A phenylalanine on a helix of the target, with a tyrosine next in the chain, marks the site studied here. The target is an Activator of Hsp90 ATPase 1 family protein from Actinomycetes, possibly a single domain of it, and the binder is a 79-residue minibinder. All structures and outcomes come from prediction rather than measurement, so real binding may differ.

Target sequence: MTEQGSSIVQDFEQSPERVFEAVTAVRGWWSKNITGGTAAAGDEFEYDVPGGVHHCRIRVVEVVPNQLVTWLVLDNTFNFVEDQEEWNDTEIRFEISRRDDGRTELRFTHVGLVPEFECYDICHQSWGFYVGHSLRKLITTGQGLPNEVTDGVDVIGGRVEAFAG

Starting binder: GDEEFLEVLYEMMKEQWPDYDEEEIEEFYDENVDMFLELRRLLEENGIDPKEIFEELFKNYNPGDLPPIIVTVMKILKR

Backbone model:
Amino acid sequence: MTEQGSSIVQDFEQSPERVFEAVTAVRGWWSKNITGGTAAAGDEFEYDVPGGVHHCRIRVVEVVPNQLVTWLVLDNTFNFVEDQEEWNDTEIRFEISRRDDGRTELRFTHVGLVPEFECYDICHQSWGFYVGHSLRKLITTGQGLPNEVTDGVDVIGGRVEAFAG
Amino acid sequence: GDEEFLEVLYEMMKEQWPDYDEEEIEEFYDENVDMFLELRRLLEENGIDPKEIFEELFKNYNPGDLPPIIVTVMKILKR
Repeated sequence: MTEQGSSIVQDFEQSPERVFEAVTAVRGWWSKNITGGTAAAGDEFEYDVPGGVHHCRIRVVEVVPNQLVTWLVLDNTFNFVEDQEEWNDTEIRFEISRRDDGRTELRFTHVGLVPEFECYDICHQSWGFYVGHSLRKLITTGQGLPNEVTDGVDVIGGRVEAFAG
Repeated sequence: GDEEFLEVLYEMMKEQWPDYDEEEIEEFYDENVDMFLELRRLLEENGIDPKEIFEELFKNYNPGDLPPIIVTVMKILKR
């Protein structure tokens, strides 16, 4: 089966269990400010970058321990593209398997996030950082690089308007 | 010029993100050079010091969130 969408494949010396635990600990690699449950089928969580930049609500729809985590995007808005709802009804899959050489493979796929989407280049780059670097660092060192977005968004917006006025 | 400004930004990123590998910073930098220069141009056209804005952006956002934030700021400047 060919799955179309933004994808990232990585290998780890760490076990499938370690990789699975890190994937489900979304506050450890994507955002400290995520609200809701991120680990069990049926959980829902929200990701928000203040100022209307990005907000999404996601349901964890499938969990096979140490093998698979699937998210369904329920609602999404972006302020940096005209089609703000391109993520809606797309799936995000984390597939974990053992390679012949004993290493663990993690295959990330944002199914439905295709190059024809207005947001593709930006979203693919963002996943490159969060999945390719932050999640990897969480798995390999125990410490990821999740965002911790605070009042800074409003301050920057206010500064730009004040300077421009 | 452009090259000197971009060198300043690269050093800001290294200073602001000491926990990031240099390869992570280089990847982000290389992917976004054109956007950095466009934001600089818009800021200067509006009488705003680009260095102040970029310092604040790097202080408050990870590379994963910066591109959409920068696009948002550029939209505000174009109004």

The binder's loop from Y61 to D65 lies against target S126, F129 and Y130, and its fourth helix meets target V53, F80 and I122. Each variant is compared with the running best, initially this design.

## Variant 1: I48Y

Binder I48, in a loop, rests against target F163. I48Y is expected to weaken binding. The tyrosine only grazes target E161, and the pose shifts, taking binder E56, N60 and Y61 out of their packing with target I156, G152 and V153. The ring probably fits this hydrophobic spot less well than isoleucine.

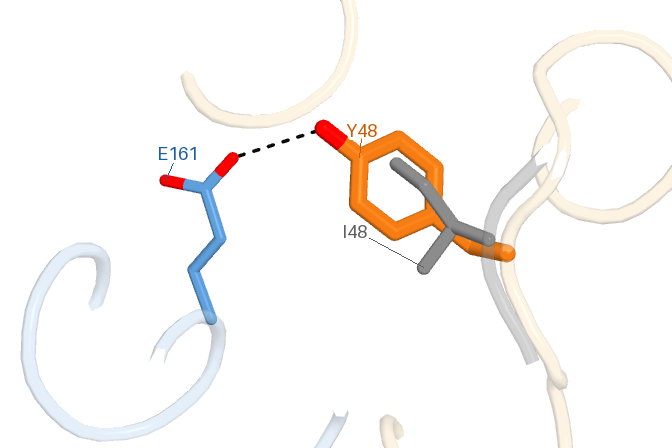
I48Y near target E161, with the old binder laid onto the new pose; the old side chain is gray, the new one orange and target residues blue. In every panel, a dashed line is a polar contact in that particular model; the description keeps to bonds found in a majority of the models.

## Variant 2: Y61Q, N62V, P68Q, I69L

Loop residue Y61 touches and hydrogen-bonds to target V153, while N62 meets target F129 and N147 and bonds to the L145 backbone. In the fourth helix, P68 contacts target V53, F80 and I122, and I69 contacts V53. In the model, these substitutions appear to compromise binding. Binder Q61 and V62 lose the hydrogen bonds, Q68 leaves target I122, and L69 keeps its contact. The lost bonds may matter, but no substitution is isolated.

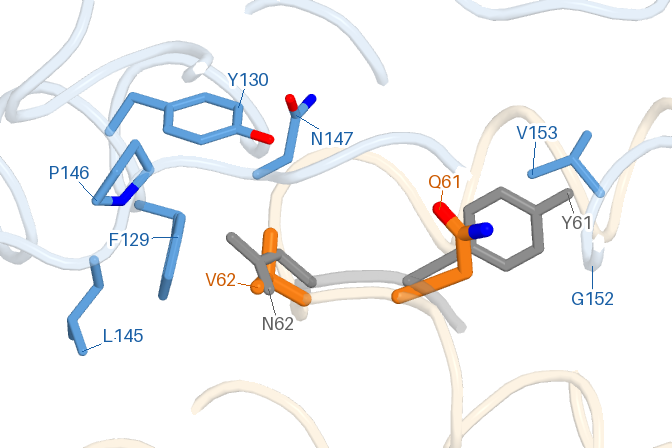
N62V and Y61Q with target F129, Y130, N147 and V153.

## Variant 3: E31V, P63A, D65N, P68R

Binder E31 lies against target Q125, P63 against F129, and P68 against V53, F80 and I122; D65 hydrogen-bonds to target Y47, Y130 and N147. If these substitutions were made, predicted binding would stay about the same. Binder V31 scarcely reaches its partner, A63 keeps its contact, and N65 loses the bond to target Y47. Binder R68 leaves target I122 but bonds to H54 and S126, so gains may offset losses.

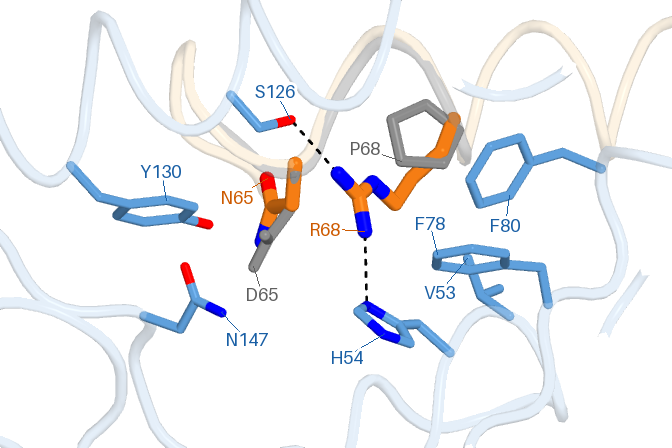
P68R and D65N with target H54, F80, S126, Y130 and N147.

## Variant 4: P63E

Binder P63 sits in the central loop against target F129. Should P63E be made, recognition of the target is predicted to deteriorate sharply. The model cannot place this variant reliably. Since alanine was tolerated in the previous combination, the likely problem is a longer, charged side chain beside an aromatic ring, more than the loss of proline.

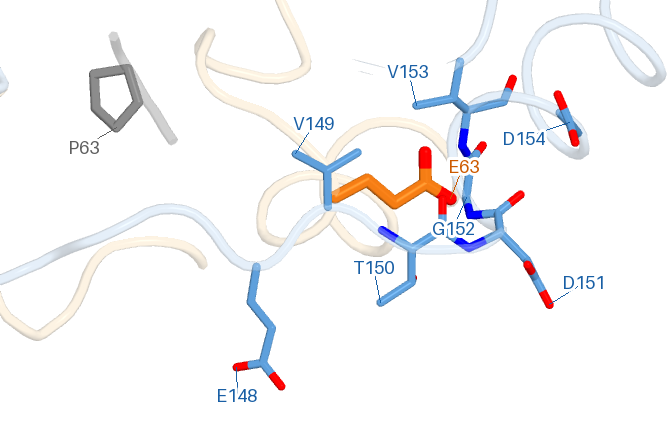
P63E laid onto the earlier design's pose, with target E148 through D154.

## Variant 5: D19S, Y20T, L57Y, I69V

Binder D19 skims target K137 and L145, and its loop neighbor Y20 contacts target F129 and L145. On the binder's helices, L57 meets target I156 and I69 meets V53. Together the substitutions make predicted binding much weaker. No dependable pose emerges, so contacts cannot explain the result; several hydrophobic side chains change size at once.

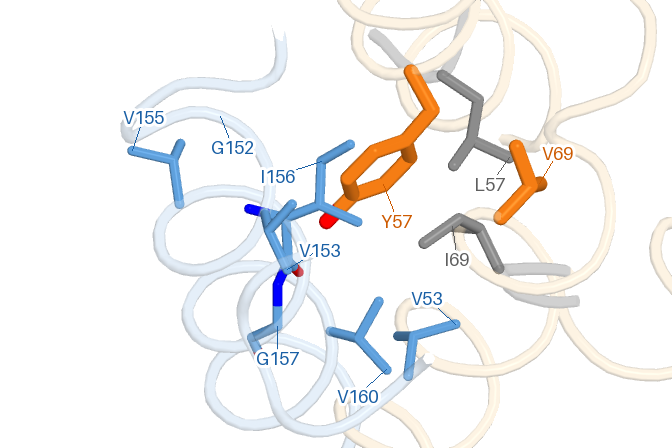
L57Y and I69V laid onto the earlier design's pose, with target V53, V153, I156 and V160.

## Variant 6: P67L

Binder P67, early in the fourth helix, touches target I122. P67L is expected to improve binding. Leucine keeps that contact and also reaches target Q125, although binder P68 leaves target V53 and binder N62 loses its bond to target L145. The longer nonpolar side chain probably covers this face of the target helix better. This variant becomes the running best.

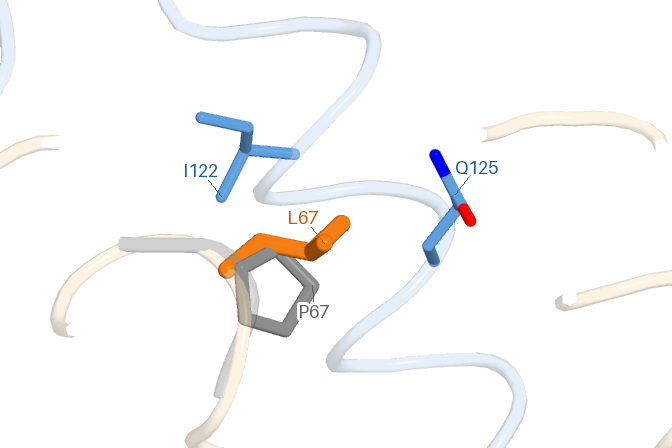
P67L with target I122 and Q125.

## Variant 7: E52D, N62H, G64S, I69D

In the running best, binder E52 forms a salt bridge with target R159, N62 contacts F129 and bonds to Y130, the G64 backbone bonds to S126, and I69 touches V53 and V153. Computationally, the set appears to compromise binding severely. The variant has no trustworthy pose. An aspartate facing the target's valines and a side chain replacing glycine are both plausible, unseparated causes.

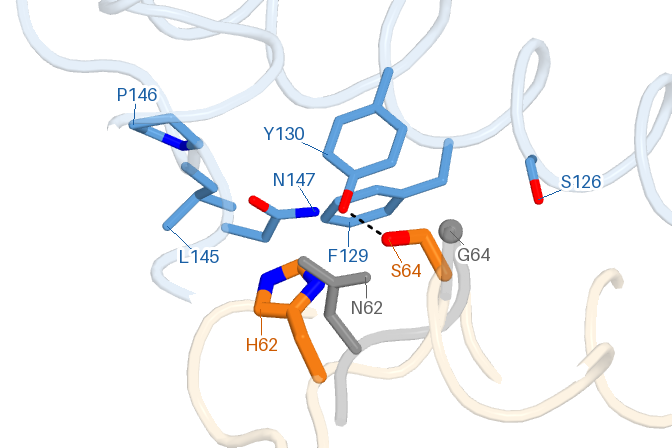
N62H and G64S with target S126, F129, Y130 and N147.

## Variant 8: N32S

Binder N32, on the second helix, hydrogen-bonds to target Q125. If N32S were made, the model suggests that binding would be greatly compromised. Serine makes no lasting contact, and binder L67 also loses target Q125, which now meets binder F28 and the P63 backbone. The asparagine probably has the reach to hold this glutamine in a favorable position.

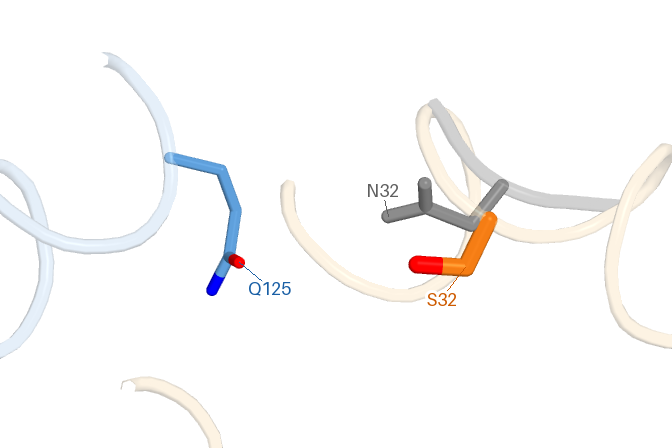
N32S with target Q125.

## Variant 9: D21G, E24D, I48K, G64A

Binder D21 brushes target H133, and E24 hydrogen-bonds to it. Binder I48 contacts target V160 and F163, and G64 bonds to target S126. Should these substitutions be made, modelled recognition will deteriorate greatly. Binder G21 loses contact, D24 hardly reaches the histidine, and K48 leaves its hydrophobic partners. Binder A64 presses against target F129 and Y130 without the S126 bond, and binder N32 loses target Q125. The damage may well be shared among several sites.

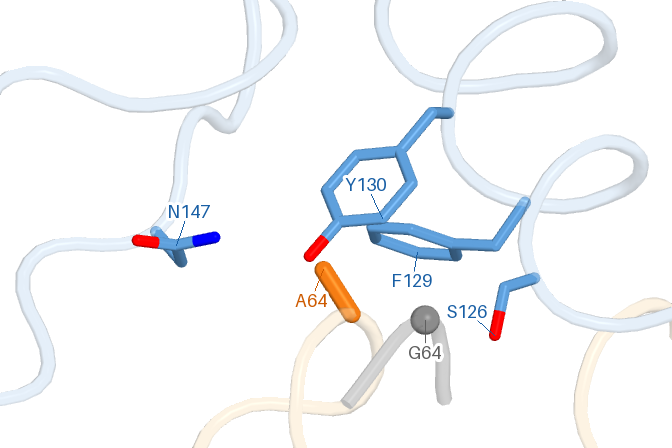
G64A with target S126, F129, Y130 and N147.

## Variant 10: L57V, Y61F, N62Q, K75R

Binder L57 contacts target I156, Y61 lightly touches G152, V153 and I156, N62 engages F129 and Y130, and K75 bonds to the N79 backbone. The combination makes computed binding much weaker. Binder V57 keeps its contact, F61 settles against target G152 and I156, and R75 meets target N79 and F80. Binder Q62, however, leaves both aromatic rings and only skims target E148, making it the likeliest culprit, though untested alone.

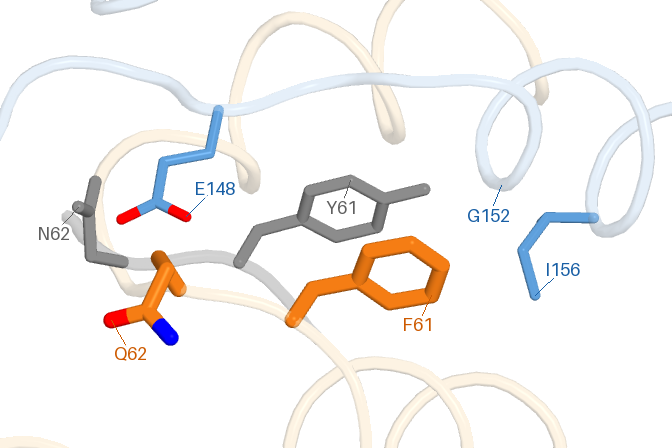
N62Q and Y61F with target E148, G152 and I156, the old binder laid onto the new pose.

## Variant 11: D19T, E24L, E31A, G64A

Binder D19 and E24 hydrogen-bond to target H133, with D19 also touching K137 and L145. Binder E31 contacts target Q125, and G64 bonds to target S126. These substitutions are expected to weaken binding greatly. Binder T19 disengages, L24 lies against target F129 and H133, and A31 nearly loses its partner. Binder A64 keeps its bond but adds contact with target S126, F129 and Y130. Every replacement of G64 accompanies a large predicted loss, suggesting little room there, although other substitutions are always present.

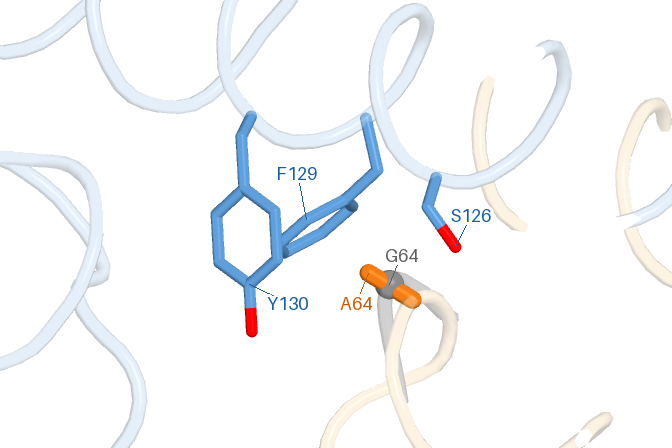
G64A with target S126, F129 and Y130.

## Variant 12: F28R, N62T, V71Y, I76V

Binder F28 grazes target Q125, N62 engages F129 and Y130, V71 touches F80, and I76 touches E161. In the prediction, the set appears to compromise binding heavily. Binder T62 still bonds to target Y130 but no longer lies against either ring, and binder D19 loses its contacts. Binder R28, Y71 and V76 reach target F129, I122 and V160, respectively. These additions evidently do not compensate, perhaps because the central loop fits less closely.

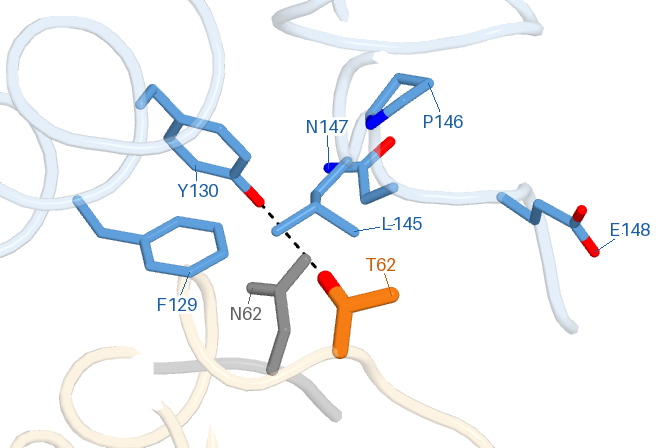
N62T with target F129, Y130, L145 and N147.

## Variant 13: Y20V, E31R, P68A, K75R

Binder Y20 contacts target F129 and H133, E31 contacts Q125, P68 contacts F80 and I122, and K75 bonds to the N79 backbone. If these substitutions were made, predicted binding would improve. Binder V20, R31 and A68 retain target F129, Q125 and F80, respectively. Binder R75 lies against target F80 and forms a salt bridge with E82, while binder D21 takes over from D19 at target H133 and K137. The new charge pairs may help, but K75R also occurs in the much poorer variant 10, without its bridge, and cannot take sole credit. All four substitutions enter the running best.

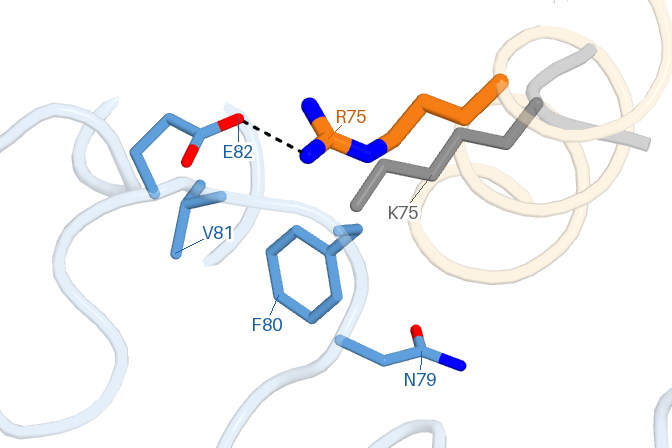
K75R with target N79, F80, V81 and E82.

## Variant 14: T72S

Binder T72, in the fourth helix, hydrogen-bonds to target N79. Should T72S be made, recognition is predicted to continue essentially unaltered. Serine keeps the bond, so the hydroxyl probably matters more than the methyl group. The running best retains threonine.

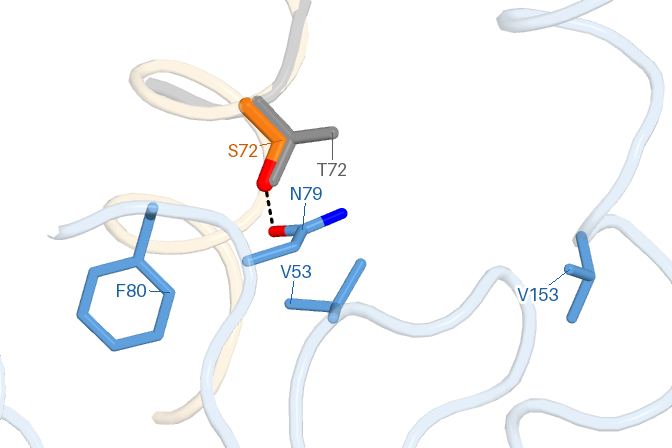
T72S with target V53, N79, F80 and V153.

## Variant 15: E56R

Binder E56, on the third helix, rests against target I156. E56R makes predicted binding little different. Arginine keeps the contact despite bringing a like charge near target R159, which suggests that the side chain's carbon stem matters more than its charge. The substitution is not carried forward.

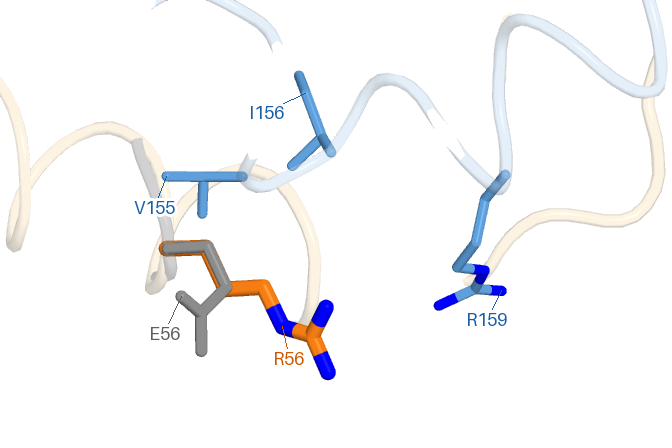
E56R with target V155, I156 and R159.

## Variant 16: E24Y, N60K, T72S, I76Q

Binder E24 contacts target H133, N60 skims V149, T72 bonds to N79, and I76 contacts V160. The set is expected to leave binding roughly as is. Binder Y24 adds packing and a hydrogen bond at target F129, K60 forms a salt bridge with target D151, and S72 keeps its bond. Against this, binder Q76 leaves target V160, and binder E56 and L57 leave target I156. The changes may cancel, and the running best stands.

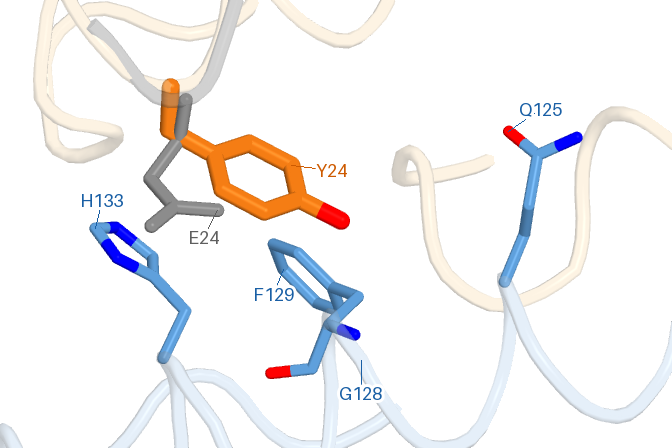
E24Y with target Q125, G128, F129 and H133.

## What the predictions favor

The best design overall is variant 13, which carries Y20V, E31R, P67L, P68A and K75R and is predicted to bind far better than the start, with a confidently modelled interface.

Final binder: GDEEFLEVLYEMMKEQWPDVDEEEIEEFYDRNVDMFLELRRLLEENGIDPKEIFEELFKNYNPGDLLAIIVTVMRILKR

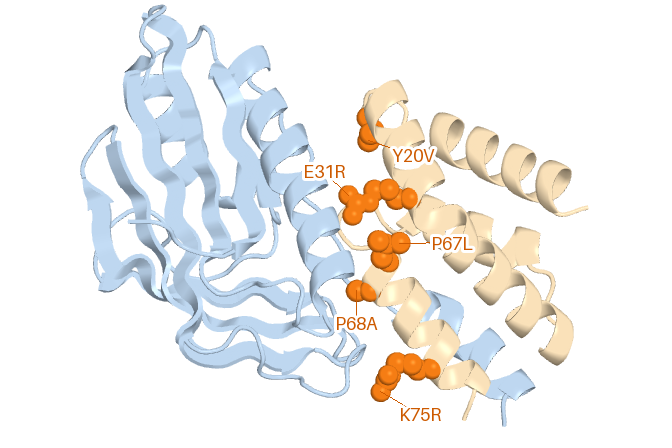
The final complex, with the target pale blue, the binder pale orange and side chains that differ from the start as orange spheres.

The predictions favor a compact binder loop against target S126, F129 and Y130: asparagine at 62, a small nonpolar residue at 63, glycine at 64 and a hydrogen-bonding residue at 65. The clearest single-substitution evidence supports binder N32 bonding to target Q125 and binder L67 covering target I122 and Q125.

Around this center, the favored binder offers aliphatic side chains at 48, 57 and 69 to target F163, I156 and V53, and a hydroxyl at 72 to target N79. Binder D21, E52 and R75 pair with target K137, R159 and E82, although their separate contributions are untested. Binder positions 56 and 68 appear more permissive.

The predictions argue against tyrosine at binder position 48, serine at 32 and glutamate at 63. Replacing N62 or G64 also looks unfavorable, with the caution that those substitutions are seen only in combination.